Q: The target is an ABC transporter ATPase from Ornithobacterium rhinotracheale: MISEYFTTFPPEARLWIFMGERSFSPEEEKFIDEKLNNFLPEWNAHGKEMKAEFKILYHQFIVLVADESFTVASGCSIDSLTRVFKSLEQDLNLKLTNRMLIPFKADDKIETLTLKAFSQAVKNKEISSETIVFDNSVANLQDFRQKWELPLAQSWAKKFL

The starting minibinder has 63 residues: NEEEKDEFMDMIDEAFTSDDKEIILALQRYIITEIAQASGERKEMLEFILQVHLRFYEYFMNR

Predicted structure:
Amino acid sequence: MISEYFTTFPPEARLWIFMGERSFSPEEEKFIDEKLNNFLPEWNAHGKEMKAEFKILYHQFIVLVADESFTVASGCSIDSLTRVFKSLEQDLNLKLTNRMLIPFKADDKIETLTLKAFSQAVKNKEISSETIVFDNSVANLQDFRQKWELPLAQSWAKKFL
Amino acid sequence: NEEEKDEFMDMIDEAFTSDDKEIILALQRYIITEIAQASGERKEMLEFILQVHLRFYEYFMNR
Repeated sequence: MISEYFTTFPPEARLWIFMGERSFSPEEEKFIDEKLNNFLPEWNAHGKEMKAEFKILYHQFIVLVADESFTVASGCSIDSLTRVFKSLEQDLNLKLTNRMLIPFKADDKIETLTLKAFSQAVKNKEISSETIVFDNSVANLQDFRQKWELPLAQSWAKKFL
Repeated sequence: NEEEKDEFMDMIDEAFTSDDKEIILALQRYIITEIAQASGERKEMLEFILQVHLRFYEYFMNR
């Protein structure tokens, strides 16, 4: 359950979501785990360690949180985070940074569509008002817990209906 | 009309796929200009298009 994740972090903790263009294999998840576990202990801002954790959810999302109450992320620290994910994309031959794919649940699986294809799927009733859609633009832990996954009718995408 | 709506959605997809802030902002300005010249159903459609663009812009800036 989402409420079980990141329990040692405050609600204002900064959050990033990276999404695979398809679901990860078990071997890809292990590789991501190893790479991020090697990265996070060295991740810092202003010469100070950042308190951070990550989770892989639904075999397709990488969710990373940082508690900025100790050390606020800097341009250099965000650049290093970007470089790690670009390195992951190269190592896996898999896009993790395509922010234009709209994720939703279909029969216990995550599916993604481009903006135009999503709009057409809603018009064609292939996606309904009850379909769970994701908002990967949430930027803090509180919004992640409350708004990351919602029925389409209550989501950022409700105007597609 | 639906064809114009689809064209704007293609432009948004292309702009954000480019990952180029100046292209993204140029499209934003274009949409705003079109809204200022529009009325009725076309204006409502363009206002929806702007909402979608701004949501992806927030996502673009949050990295």

Where do they meet?

A: Binder helices 1 and 3 cover a hydrophobic patch formed by the target's M100, L115, W156 and F160. Around it lie the target's positively charged R99, K116, K123 and K159, and a loop carrying D135. The structures and binding effects described here, however plausible, are computed rather than measured.

Q: What does V52I do, in helix 3?

A: It is predicted to be neutral, so the starting design remains the parent. Valine rests on the target's L115. The larger isoleucine also reaches F160, and binder D13 gains hydrogen bonds to the target backbone, but binder F56 leaves the target's R99.

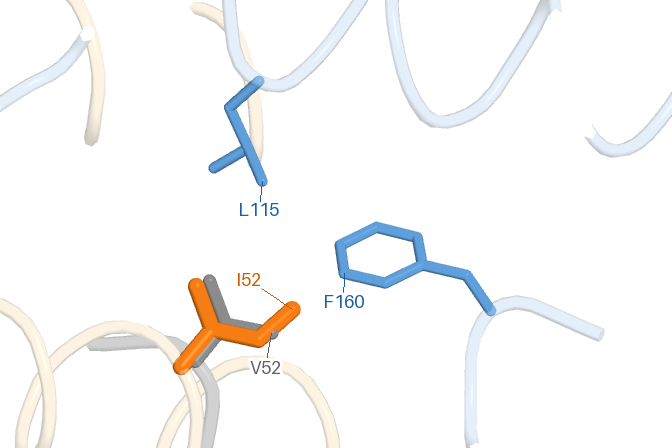
V52I, old side chain gray and new orange, with target residues L115 and F160 in blue. Each close-up shows one of several predicted models, with close polar atoms joined by dashes; some don't hold up in repeat predictions, and the text doesn't count them.

Q: And F16L, in helix 1?

A: The mutant ranks worse. Phenylalanine lies against the target's M100, which a smaller leucine may cover poorly, though the mutant cannot be placed reliably.

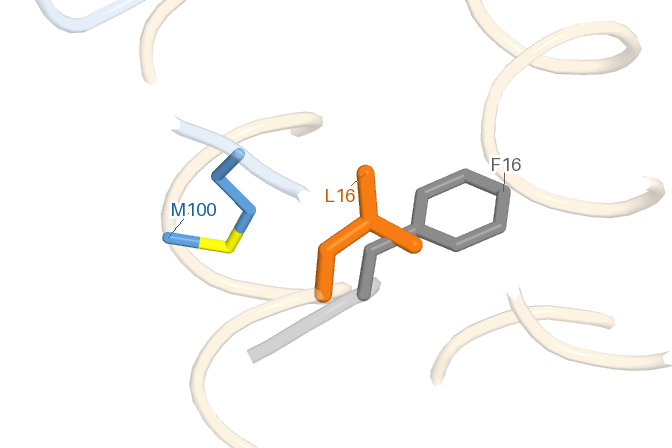
F16L beside the target's M100.

Q: How does D13M/V52L fare?

A: It is predicted to be deleterious. Binder D13 only grazes the target around T114, while V52 sits on the target's L115. Both edits add hydrophobic bulk, but the resulting pose is uncertain and neither can be singled out.

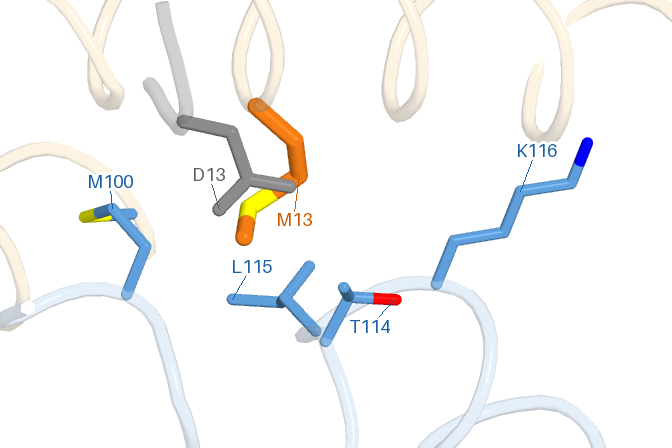
D13M near the target's M100, T114, L115 and K116.

Q: What about R55P/N62L?

A: By the model, it is less likely to bind, and it has no dependable pose. R55 forms a salt bridge with the target's D135 and leans on W156, whereas binder N62 makes only glancing contact. Proline removes that charge and may also distort helix 3.

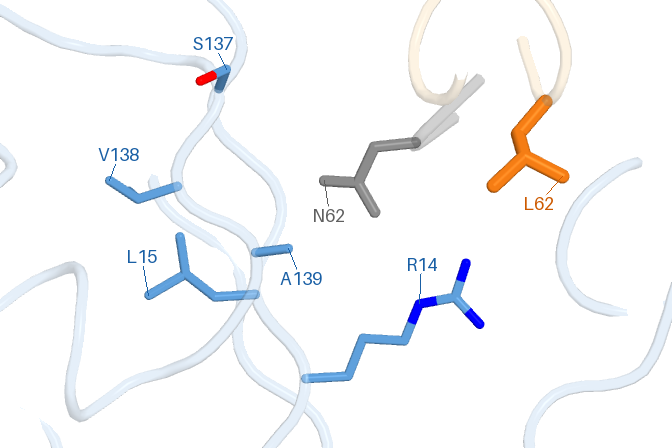
N62L overlaid on the parent's pose, near the target's R14, L15 and A139.

Q: What happens with F48Y?

A: It is predicted to be harmful. F48, in helix 3, lies against the target's K159 and F160. An added hydroxyl may be hard to accommodate there, although the mutant's placement is too uncertain to tell.

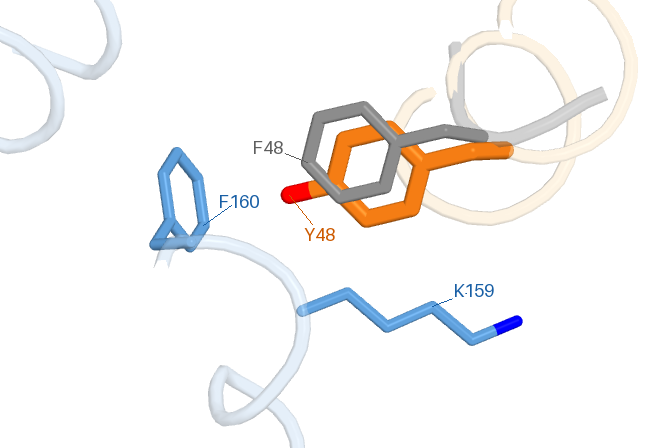
F48Y beside the target's K159 and F160.

Q: And F48Y/R55Q?

A: This also ranks worse, without a settled pose. Glutamine cannot keep the salt bridge to the target's D135, but F48Y alone already ranks worse, so the effect of R55Q is unclear.

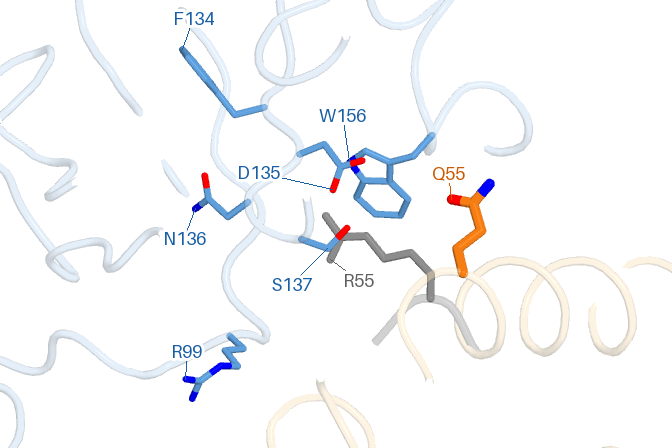
R55Q overlaid on the parent's pose, near the target's D135 and W156.

Q: What does K5H/R63D do?

A: The pair is predicted to be deleterious. Binder K5 skims the target's S119, and the binder's terminal R63 lies against the target's like-charged R99. Aspartate might be expected to relieve that repulsion, so the contacts do not explain the result, and no clear pose emerges.

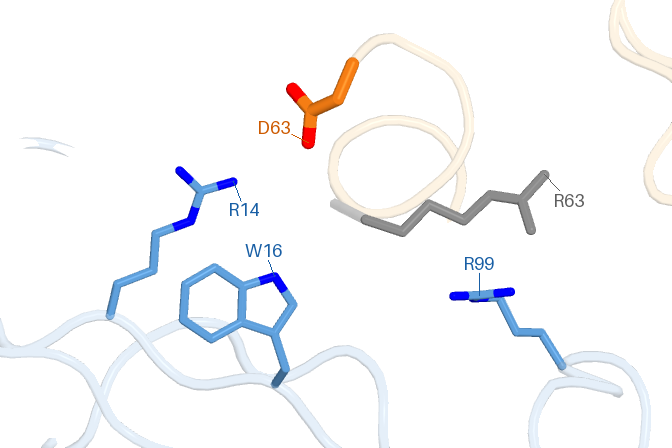
R63D overlaid on the parent's pose, near the target's R14, W16 and R99.

Q: How about F16I/F48P?

A: It ranks worse, and its position on the target is unresolved. The edits remove the rings covering the target's M100 and F160, and proline may strain helix 3.

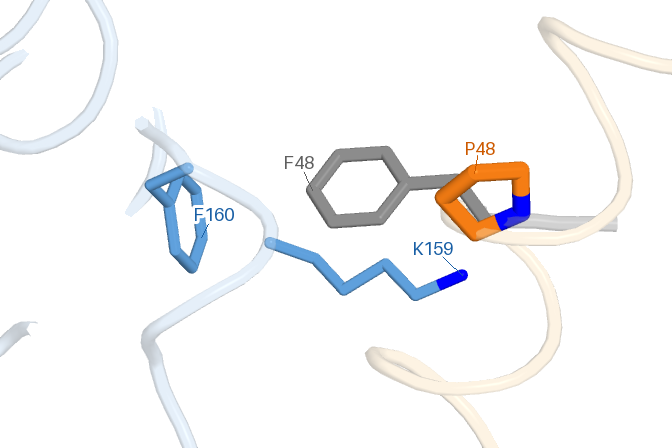
F48P overlaid on the parent's pose, beside the target's K159 and F160.

Q: And T17M/R55V?

A: The model makes it less likely to bind and gives it no reliable pose. T17 has no consistent contact with the target. Valine at 55 gives up the salt bridge to the target's D135 and is probably too short to cover W156.

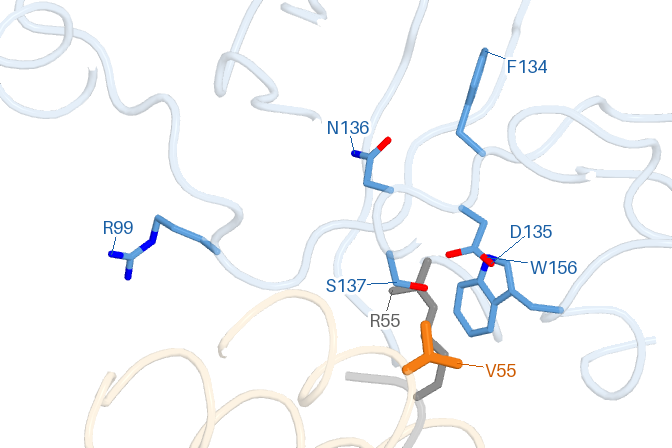
R55V near the target's D135, S137 and W156.

Q: What comes of R55Y/R63F?

A: It ranks far better and becomes the parent. Y55 loses the salt bridge but lies against the target's S137 as well as W156. F63 stays on the target's R99 without the charge repulsion and reaches the rings of W16 and F18. Aromatic side chains appear to suit this region, though the credit cannot be divided between the edits.

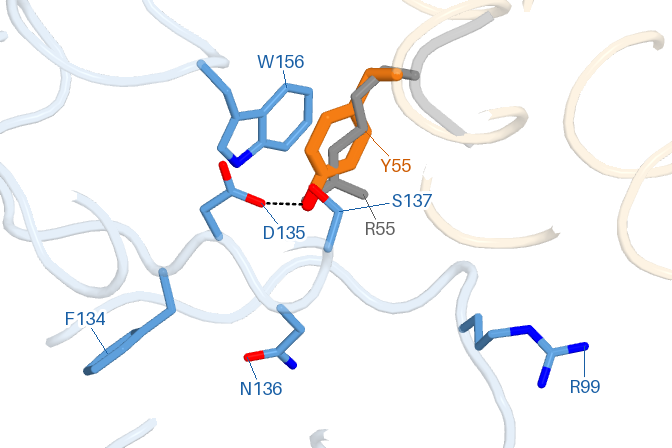
R55Y among the target's D135, N136, S137 and W156.

Q: What does D10H/F63L do to that parent?

A: It is predicted to be very harmful. D10, in helix 1, has a salt bridge with the target's K116, whereas histidine holds no lasting contact. Leucine at 63 keeps the target's F18 but loses W16 and R99. Either loss could matter.

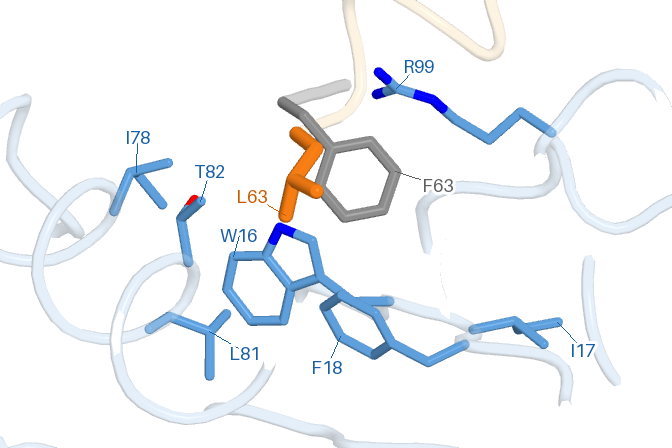
F63L near the target's W16, F18 and R99.

Q: And F56D?

A: The mutant ranks far worse and cannot be positioned with confidence. F56 nestles against the target's M100, I102 and L115, where burying a carboxylate would probably be costly.

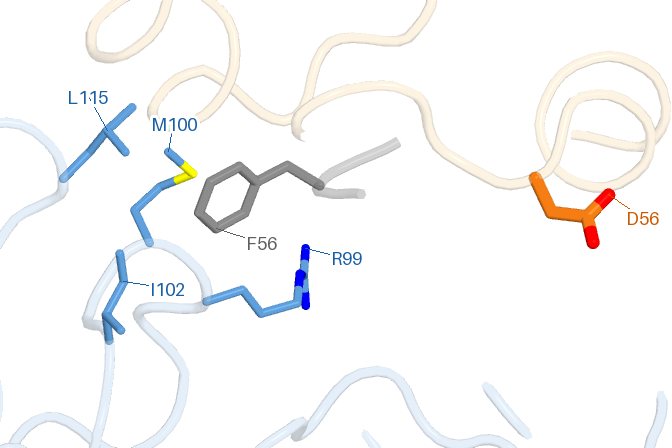
F56D overlaid on the parent's pose, near the target's M100, I102 and L115.

Q: How does D6Y fare?

A: It is predicted to be beneficial and is carried forward. In the parent, this helix 1 aspartate touches the target's K116. Tyrosine keeps that contact and extends to Q120, suggesting that a broad ring can use the carbon stems of these polar side chains.

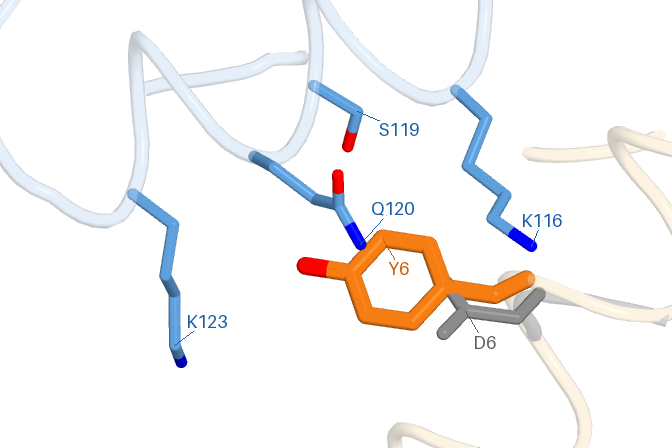
D6Y beside the target's K116, S119, Q120 and K123.

Q: What about Q51D/E58K, in helix 3?

A: It ranks better, and both edits join the parent. Q51 only brushes the target's K159, while D51 forms a salt bridge with it. E58 has no regular partner, while K58 meets the target's S137. Binder Y59 and N62 also gain hydrogen bonds to the target's I17, R14 and L15, though N62 loses one to S137. The new charge pair plausibly contributes, but it is not isolated.

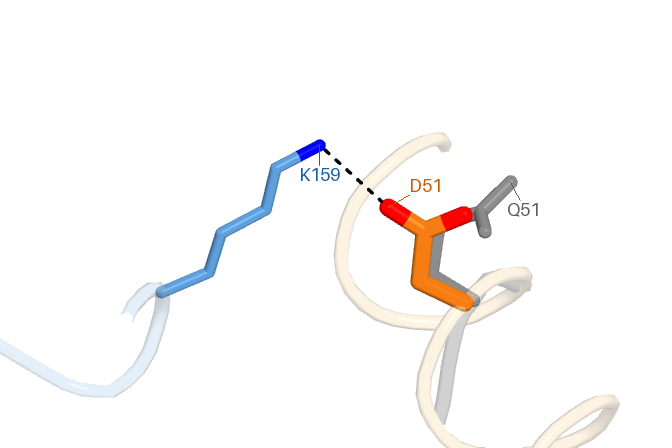
Q51D beside the target's K159.

Q: And I12V/Y55H?

A: This is predicted to be harmless but no help, so the parent stays. Valine still touches the target's L115. Histidine keeps the target's W156 but loses tyrosine's contact with S137 and its hydrogen bonds to D135 and the N136 backbone, which suggests those are dispensable here.

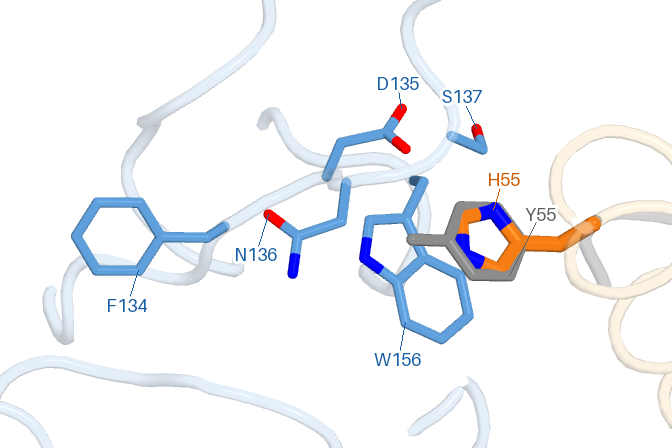
Y55H near the target's D135, N136, S137 and W156.

Q: What happens with F60I/F63R?

A: By the model, it is far less likely to bind. I60 engages the target's R99 more closely than F60 does, but R63 gives up the target's W16 and F18 and puts a positive charge back beside R99. Position 63 is the likelier cause, though both change together.

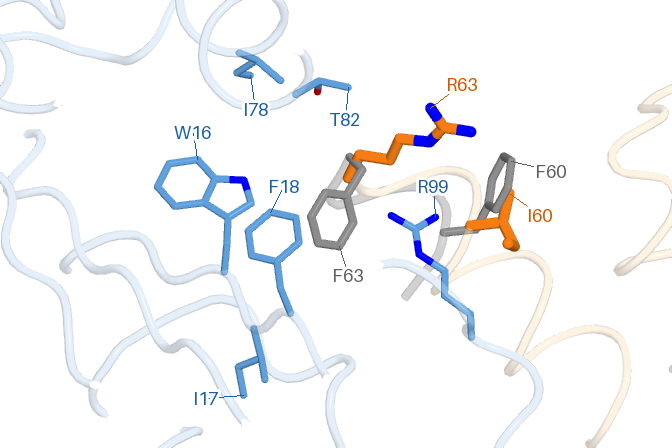
F60I/F63R near the target's W16, F18 and R99.

Q: And F56Y/F60I?

A: It ranks worse. Y56 keeps the target's M100 but loses I102 and L115, perhaps because the hydroxyl fits poorly in that hydrophobic patch. Position 60 only grazes the target's R99 before and after, yet F60I cannot be excluded as a cause.

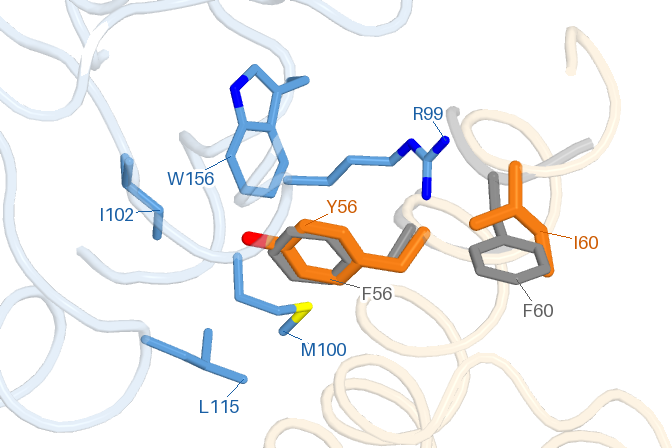
F56Y/F60I near the target's R99, M100, I102 and L115.

Q: Which design ranks best overall?

A: The one carrying D6Y/Q51D/R55Y/E58K/R63F, which ranks far better than the start and has a confidently predicted interface: NEEEKYEFMDMIDEAFTSDDKEIILALQRYIITEIAQASGERKEMLEFILDVHLYFYKYFMNF

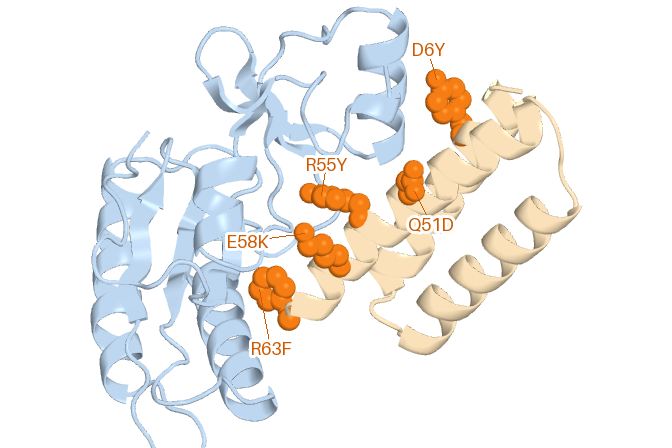
The final complex, target pale blue and binder pale orange, with side chains that differ from the start as orange spheres.

Q: So what does this target want from a binder?

A: The predictions favor a hydrophobic center, with binder M9, I12, F16, F48, V52 and F56 covering the target's M100, I102, L115 and F160. Phenylalanine is preferred at 16, 48 and 56, while valine and isoleucine both seem acceptable at 12 and 52. They also favor a ring at 55 against the target's W156, and phenylalanine at 63 against its W16, F18 and R99.

At the rim, the favored design pairs acidic residues at 2, 10 and 51 with the target's K123, K116 and K159, and lays tyrosine at 6 across its K116 and Q120. Binder Y59 and N62 supply hydrogen bonds to the target backbone.

The predictions disfavor leucine at 16, a hydroxyl at 48 and a negative charge at 56. Less certainly, because the evidence comes from paired edits, they also disfavor tyrosine at 56, proline in helix 3, and a charged or smaller residue at 63.